Q: What chemical problem does this site pose?

A: The target, a UPF0033 domain-containing protein from Pyrodictium delaneyi, presents a largely helical surface where methionines, alanines and branched hydrocarbons lie among charged side chains. An antibody Fv must cover the greasy parts while accommodating the charges. Both the structures and the binding effects discussed here are computed, not measured.

Q: The target sequence is: MAQQGEVVDLRGKICPEPYVRAMKLLEQAPKGSVLRIVMDSWRRVIMLVSAVKALGMKVDVAKHDEKSFLITIEKSVEEKKEKS

The starting Fv is: VH: EVQLQQSGPELVQPGASVKISCKTSGYDFYFFVDHWVKQSHGKSLEWIGGILPYRGATSYKQSFKDKATLTVDKSSSTAYMELNSLTSEDSAVYYCATDPAEYWGQGTLVTVSA VL: DILLTQSPAILSVSPGERVSFSCRASQSTKKFLHWFQQRINGSPRLLIEYTSELISGIPSRFSGSGSGTDFTLTINSVESEDIADYYCQQTFSSPYTFGSGTKLEIK

A model of the two together, with the target as the first chain:
Amino acid sequence: MAQQGEVVDLRGKICPEPYVRAMKLLEQAPKGSVLRIVMDSWRRVIMLVSAVKALGMKVDVAKHDEKSFLITIEKSVEEKKEKS
Amino acid sequence: EVQLQQSGPELVQPGASVKISCKTSGYDFYFFVDHWVKQSHGKSLEWIGGILPYRGATSYKQSFKDKATLTVDKSSSTAYMELNSLTSEDSAVYYCATDPAEYWGQGTLVTVSA
Amino acid sequence: DILLTQSPAILSVSPGERVSFSCRASQSTKKFLHWFQQRINGSPRLLIEYTSELISGIPSRFSGSGSGTDFTLTINSVESEDIADYYCQQTFSSPYTFGSGTKLEIK
């Protein structure tokens, strides 16, 4: 269980595209850190989960409220089981 | 506007390899997964795999893991798929597409001569 | 893997008729079920995403519905340019999978 990390709220944001913002946050995050992102679009949640899993990182999705989700990502080193 | 331009048709011999390109424009290539899809003549679409240009991370359908290799060249916003050890079963049209698959390349016909 | 079964394989209708395409999933895709049109010699064209969301530029005669494992694409009044193969796709779980397709013929 990660011990810290501020929640980044990307609900209702259209510009810049919330998925792109989430990926930039992931890119900039320190190795070994935990990102917590709130999104309110299933399309974007699934895209983010798919990308994070392709990167070999742990990801969890939980309900945040009626119309939104909390995505928790543990940033790790790539080179898991998948070939790059 | 978003465009995916694929390389032209390939006629190849059994046992050879082919590398198909998919040049993208009009969107942020770096963070979007590029998907590849096979369509044999008269058959349905079959997802091969995807690649995320950020770190070159790949995901493959298990049946394609030893057949296809996905790569990217970030500087040219071009995705590539290499198919190895070609047989007649690999003759198909191959597409690249965005994620979500709103935009598709025009397709690349690969014909493996008997 | 989530298997998508489309039925029937061929639909033959007259212009102006209402037609429905069926797609059944072997397990829940939630709502991550999408519909594509492919005309002869053309690339697939996304019509409907997320079960029912019409893609910009697609005629309003197309609609999608369903949930869980049963999904439907409907053309309210078929036009001759709708002659094509139609495929469903799920993107809920890797590997992504497509249905076997339904061919629409116009009498």

How are residues labelled?

A: H: and L: mark the antibody's heavy and light chains, numbered sequentially; unprefixed residues belong to the target. Each variant is built on the working design, the best so far, and compared with it.

Q: What does H:F31Y/H:A57P, in CDR-H1 and CDR-H2, do?

A: It underperforms in silico, so the starting design stays. H:Tyr31 adds a hydrogen bond to Glu27, but H:Pro57 loses the alanine's contacts with Ala54 and Leu55. The antibody shifts, and H:Leu52 leaves Ala51. Neither replacement can be blamed alone.

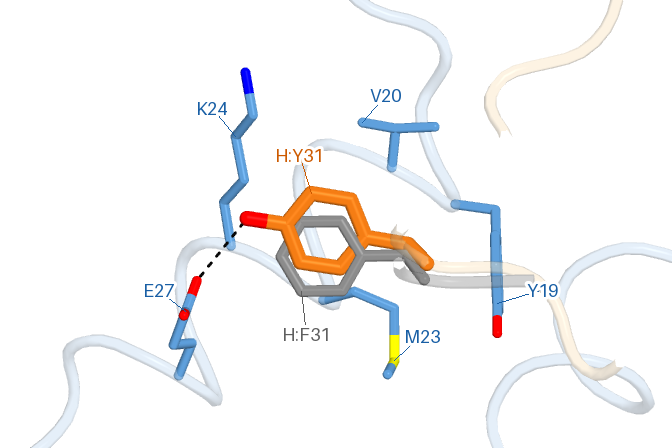
H:F31Y near Tyr19, Met23 and Glu27, with the old side chain gray, the new one orange and target residues blue. Only one of the repeated predictions is pictured each time, with dashes for its possible hydrogen bonds; the text follows the consensus of the predictions, so the two can differ.

Q: And H:Y30F, in CDR-H1?

A: It is far less likely to bind, by the model, and is dropped. H:Tyr30 rests against Glu27 and hydrogen-bonds to it; with phenylalanine, no reliable placement emerges. Only the hydroxyl is removed, suggesting that this bond anchors the loop.

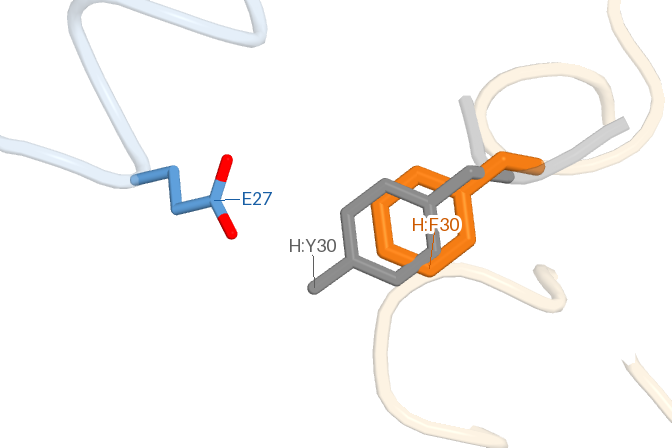
H:Y30F beside Glu27.

Q: What about H:V33F/H:D99G, in CDR-H1 and CDR-H3?

A: The pair is predicted to stabilize the complex and becomes the working design. H:Val33 has no lasting contact, whereas phenylalanine reaches Ser50, Ala51 and Ala54, whose small side chains leave room for a ring. Glycine removes a carboxylate that only grazes the nonpolar Met47. Either change could help.

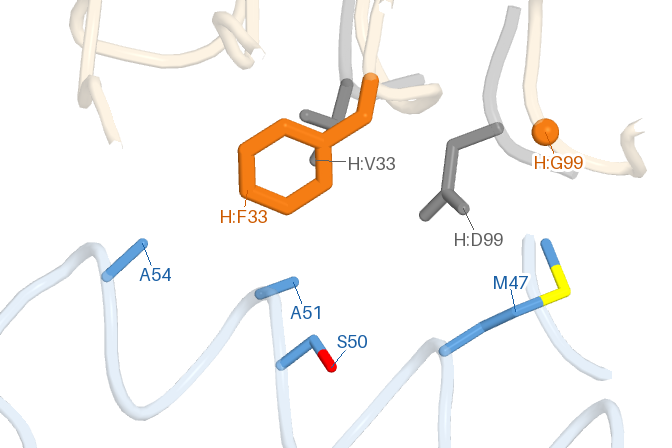
H:V33F/H:D99G with Met47, Ser50, Ala51 and Ala54.

Q: How does H:F32L, in CDR-H1, fare?

A: It underperforms in silico and is discarded. H:Phe32 lies against Tyr19, Val20 and Met47; leucine holds none of them, and the binding geometry changes. This hydrophobic patch seems to need the ring's reach and broad face.

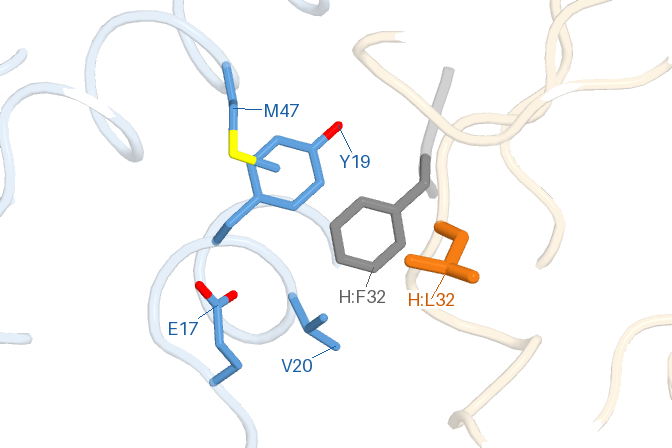
H:F32L with Tyr19, Val20 and Met47.

Q: What happens with H:Y54R/L:Y50F, in CDR-H2 and CDR-L2?

A: Together they are predicted to destabilize the complex, so neither is kept. Arginine gains a salt bridge with Glu79 and a hydrogen bond to the Met23 backbone, but gives up the tyrosine's contact with Leu55. L:Phe50 retains Trp42 and adds Ile46. The lost Leu55 packing may outweigh these gains, though the replacements cannot be separated.

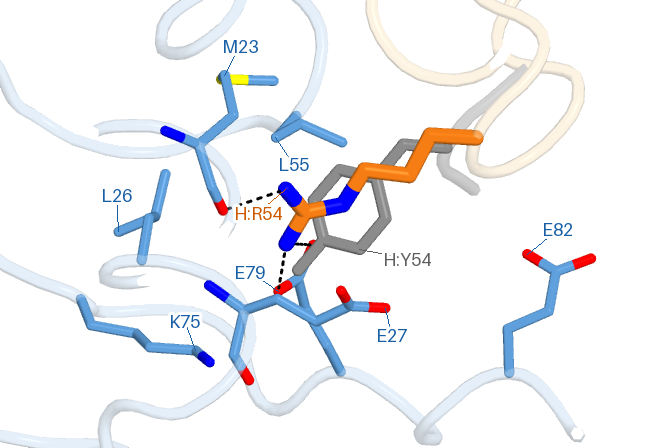
H:Y54R among Met23, Glu27, Leu55 and Glu79.

Q: And H:R55I/L:K31W, in CDR-H2 and CDR-L1?

A: This variant underperforms badly in silico and is set aside. H:Arg55 touches Leu55 and forms a salt bridge with Glu79, despite the like charge of Lys75 nearby; L:Lys31 has no regular partner. The variant cannot be positioned reliably. Losing the salt bridge is a plausible cause, but the bulky tryptophan may contribute.

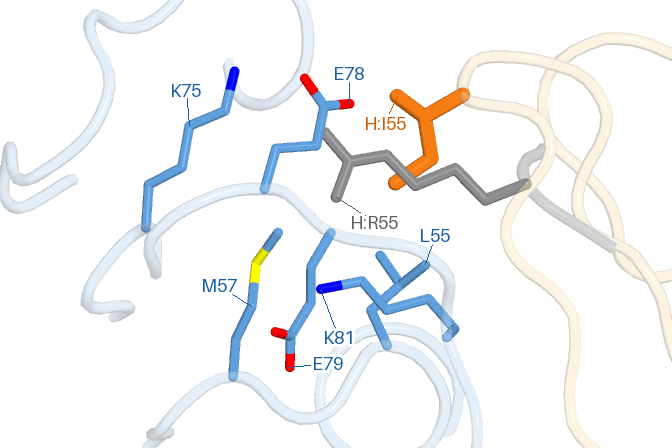
H:R55I near Leu55, Lys75 and Glu79.

Q: What does H:F31Y do on its own?

A: By the model it is more likely to bind, and it joins the working design. Tyrosine preserves the backbone hydrogen bond to Tyr19 and the packing against Val20, Met23 and Lys24, while its hydroxyl offers Glu27 another hydrogen bond. H:Tyr54 also gains a bond to Glu79, and H:Arg55 reaches Val77. The earlier paired setback may therefore reflect the proline or the different background.

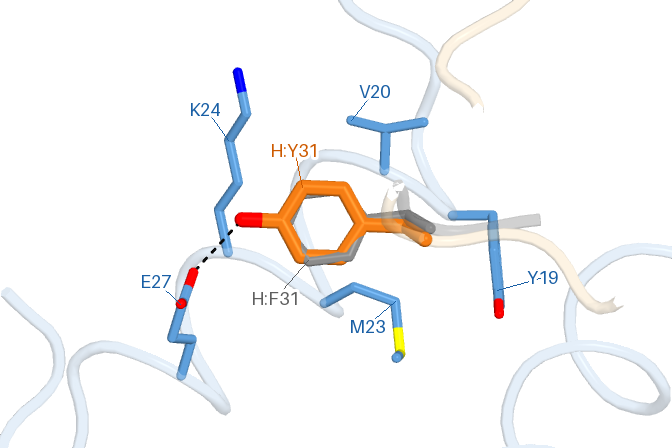
H:F31Y with Tyr19, Val20, Met23, Lys24 and Glu27.

Q: How about H:Y30T/H:P100Q, in CDR-H1 and CDR-H3?

A: The pair is predicted to destabilize the complex greatly and is dropped. Threonine loses the bond to Glu27, probably being too short. Glutamine keeps the proline's contacts with Arg43 and Met47 and bonds to the Arg43 backbone, but the antibody moves and H:Tyr54 releases Glu79. Given H:Y30F, position H:30 is the likelier cause.

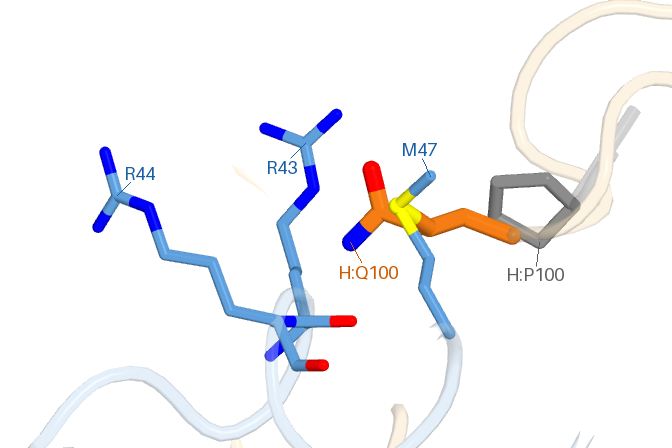
H:P100Q beside Arg43 and Met47.

Q: What follows from H:Y54L?

A: Binding becomes much less likely, by the model, so tyrosine stays. It spans Met23, Glu27, Leu55 and Glu79, hydrogen-bonding to the last; leucine retains only Glu27. The Fv shifts, and H:Arg55 loses Val77 and the Glu78 backbone. A large ring with a polar tip apparently suits this mixed surface.

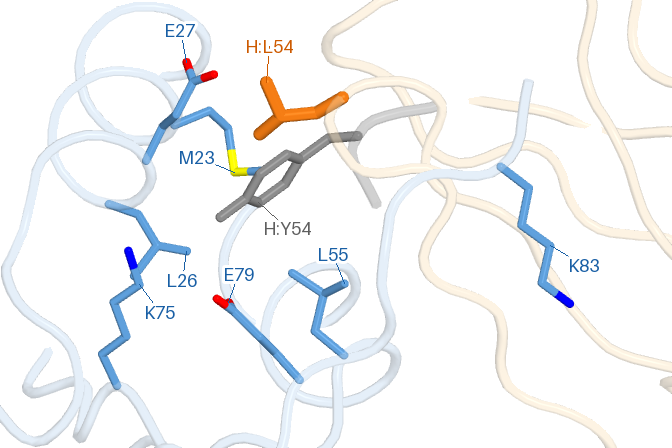
H:Y54L with Met23, Glu27, Leu55 and Glu79.

Q: And H:G99Y?

A: It performs about the same in silico, and glycine remains. Where glycine only brushes Met47, tyrosine contacts Ile46, Met47 and Ser50 and hydrogen-bonds to the serine. The contacts do not explain why this brings no gain.

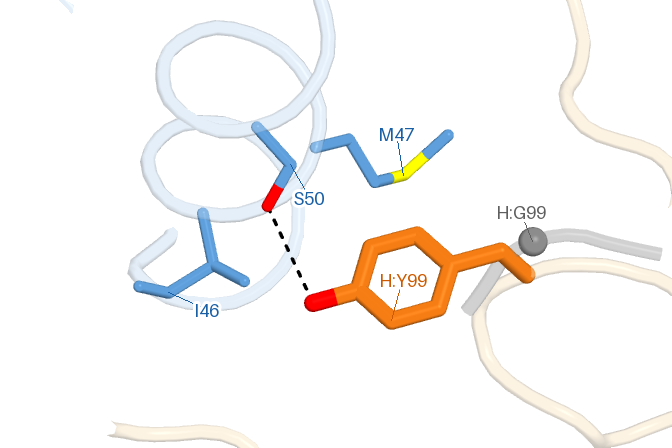
H:G99Y with Ile46, Met47 and Ser50.

Q: What about L:E53T, in CDR-L2?

A: Predicted stability is essentially unchanged, and the replacement is not adopted. Neither side chain engages the target consistently, so the charge probably matters little here.

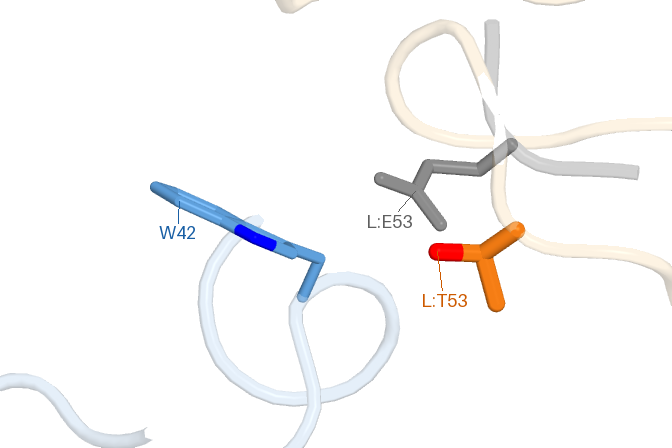
L:E53T with Trp42.

Q: How does H:D28Y, in CDR-H1, compare?

A: It is less likely to bind, by the model, and is discarded. Aspartate touches Val20, but tyrosine finds no lasting partner. As the antibody repositions, H:Tyr54 loses Glu79 and H:Arg55 comes near the positive Lys75. The ring may be too bulky here.

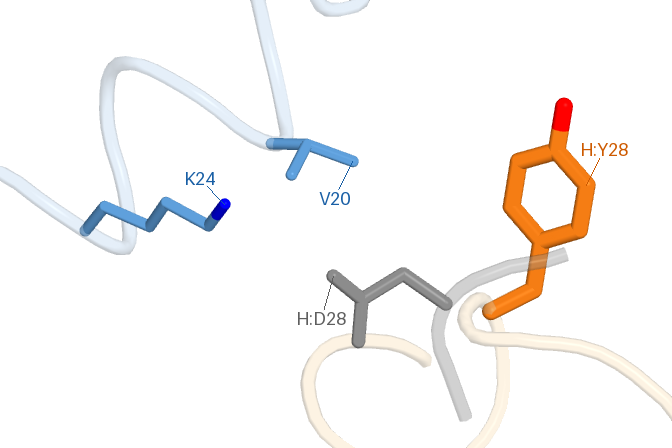
H:D28Y near Val20 and Lys24.

Q: And H:F33L/L:F32Y, in CDR-H1 and CDR-L1?

A: The pair roughly ties in silico, leaving the working design as it is. H:Leu33 covers Ala51 and Ala54, as phenylalanine does, and also touches Ser50. L:Tyr32 keeps the contact with Ile46. Both positions seem to tolerate replacements that preserve packing.

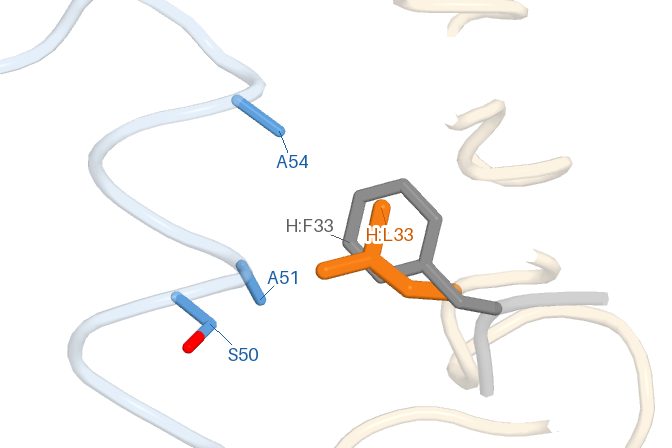
H:F33L against Ser50, Ala51 and Ala54.

Q: What does H:A57P/H:P100E do?

A: It outperforms the working design in silico and replaces it. This time H:Pro57 retains Ala54 and Leu55, while H:Glu100 keeps the contacts with Arg43 and Met47. Proline may stiffen CDR-H2, and glutamate may complement the charge of Arg43, although no salt bridge appears between them. The unchanged contacts leave the cause open.

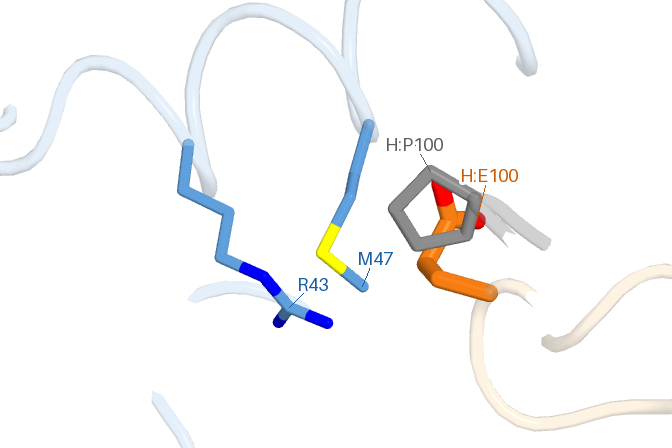
H:P100E beside Arg43 and Met47.

Q: And H:Y54L/L:E53T?

A: The combination is predicted to destabilize the complex and is not kept. Leucine touches Glu27 and Leu55 but loses Met23 and Glu79, while H:Arg55 parts from Val77, Glu78 and Glu79. L:Thr53 again has no partner. The earlier single replacements point to the loss of H:Tyr54 as the cause.

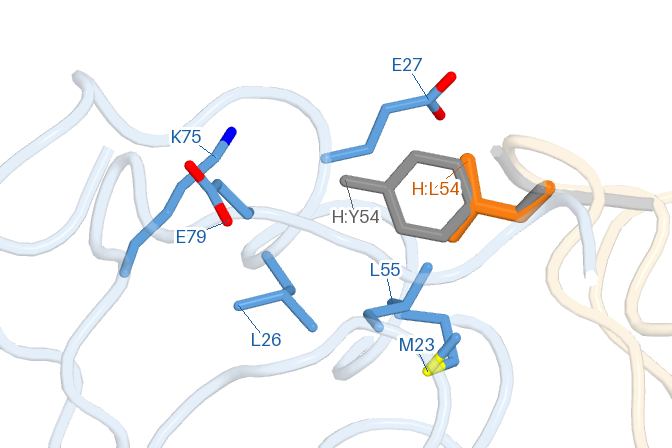
H:Y54L among Met23, Glu27, Leu55 and Glu79.

Q: Which design is best overall?

A: The one carrying H:F31Y/H:V33F/H:A57P/H:D99G/H:P100E, which far outperforms the start in silico and has a confidently modelled interface.

Its sequence is: VH: EVQLQQSGPELVQPGASVKISCKTSGYDFYYFFDHWVKQSHGKSLEWIGGILPYRGPTSYKQSFKDKATLTVDKSSSTAYMELNSLTSEDSAVYYCATGEAEYWGQGTLVTVSA VL: DILLTQSPAILSVSPGERVSFSCRASQSTKKFLHWFQQRINGSPRLLIEYTSELISGIPSRFSGSGSGTDFTLTINSVESEDIADYYCQQTFSSPYTFGSGTKLEIK

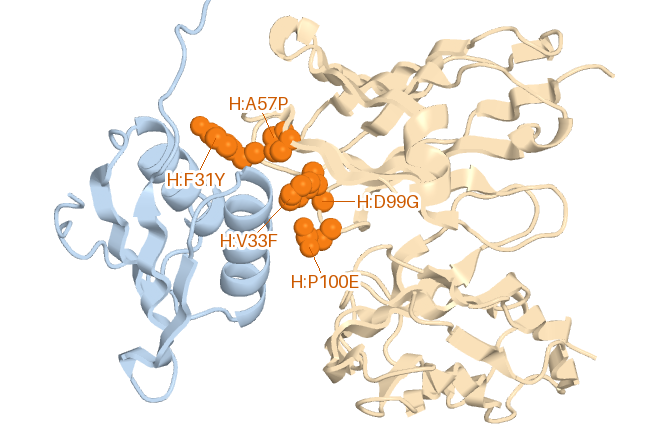
The final complex, with the target pale blue, the binder pale orange and changed side chains as orange spheres.

Q: What does this target want from a binder?

A: The predictions favor an interface carried mainly by CDR-H1 and CDR-H2. They favor tyrosines at H:30 and H:31 to hydrogen-bond with Glu27, phenylalanine at H:32 against Tyr19, Val20 and Met47, and tyrosine at H:54 to span Met23, Leu55 and Glu79.

Evidence from paired replacements supports phenylalanine or leucine at H:33 over the helix alanines, arginine at H:55 beside Glu79, and H:Pro57 together with H:Glu100. The light chain supplies aromatics against Ile46 and a salt bridge from L:Glu49 to Arg43.

The predictions disfavor removing the H:30 hydroxyl, shrinking H:32 or H:54 to leucine, and placing tyrosine at H:28. Extra contacts alone, as at H:99, need not improve predicted binding.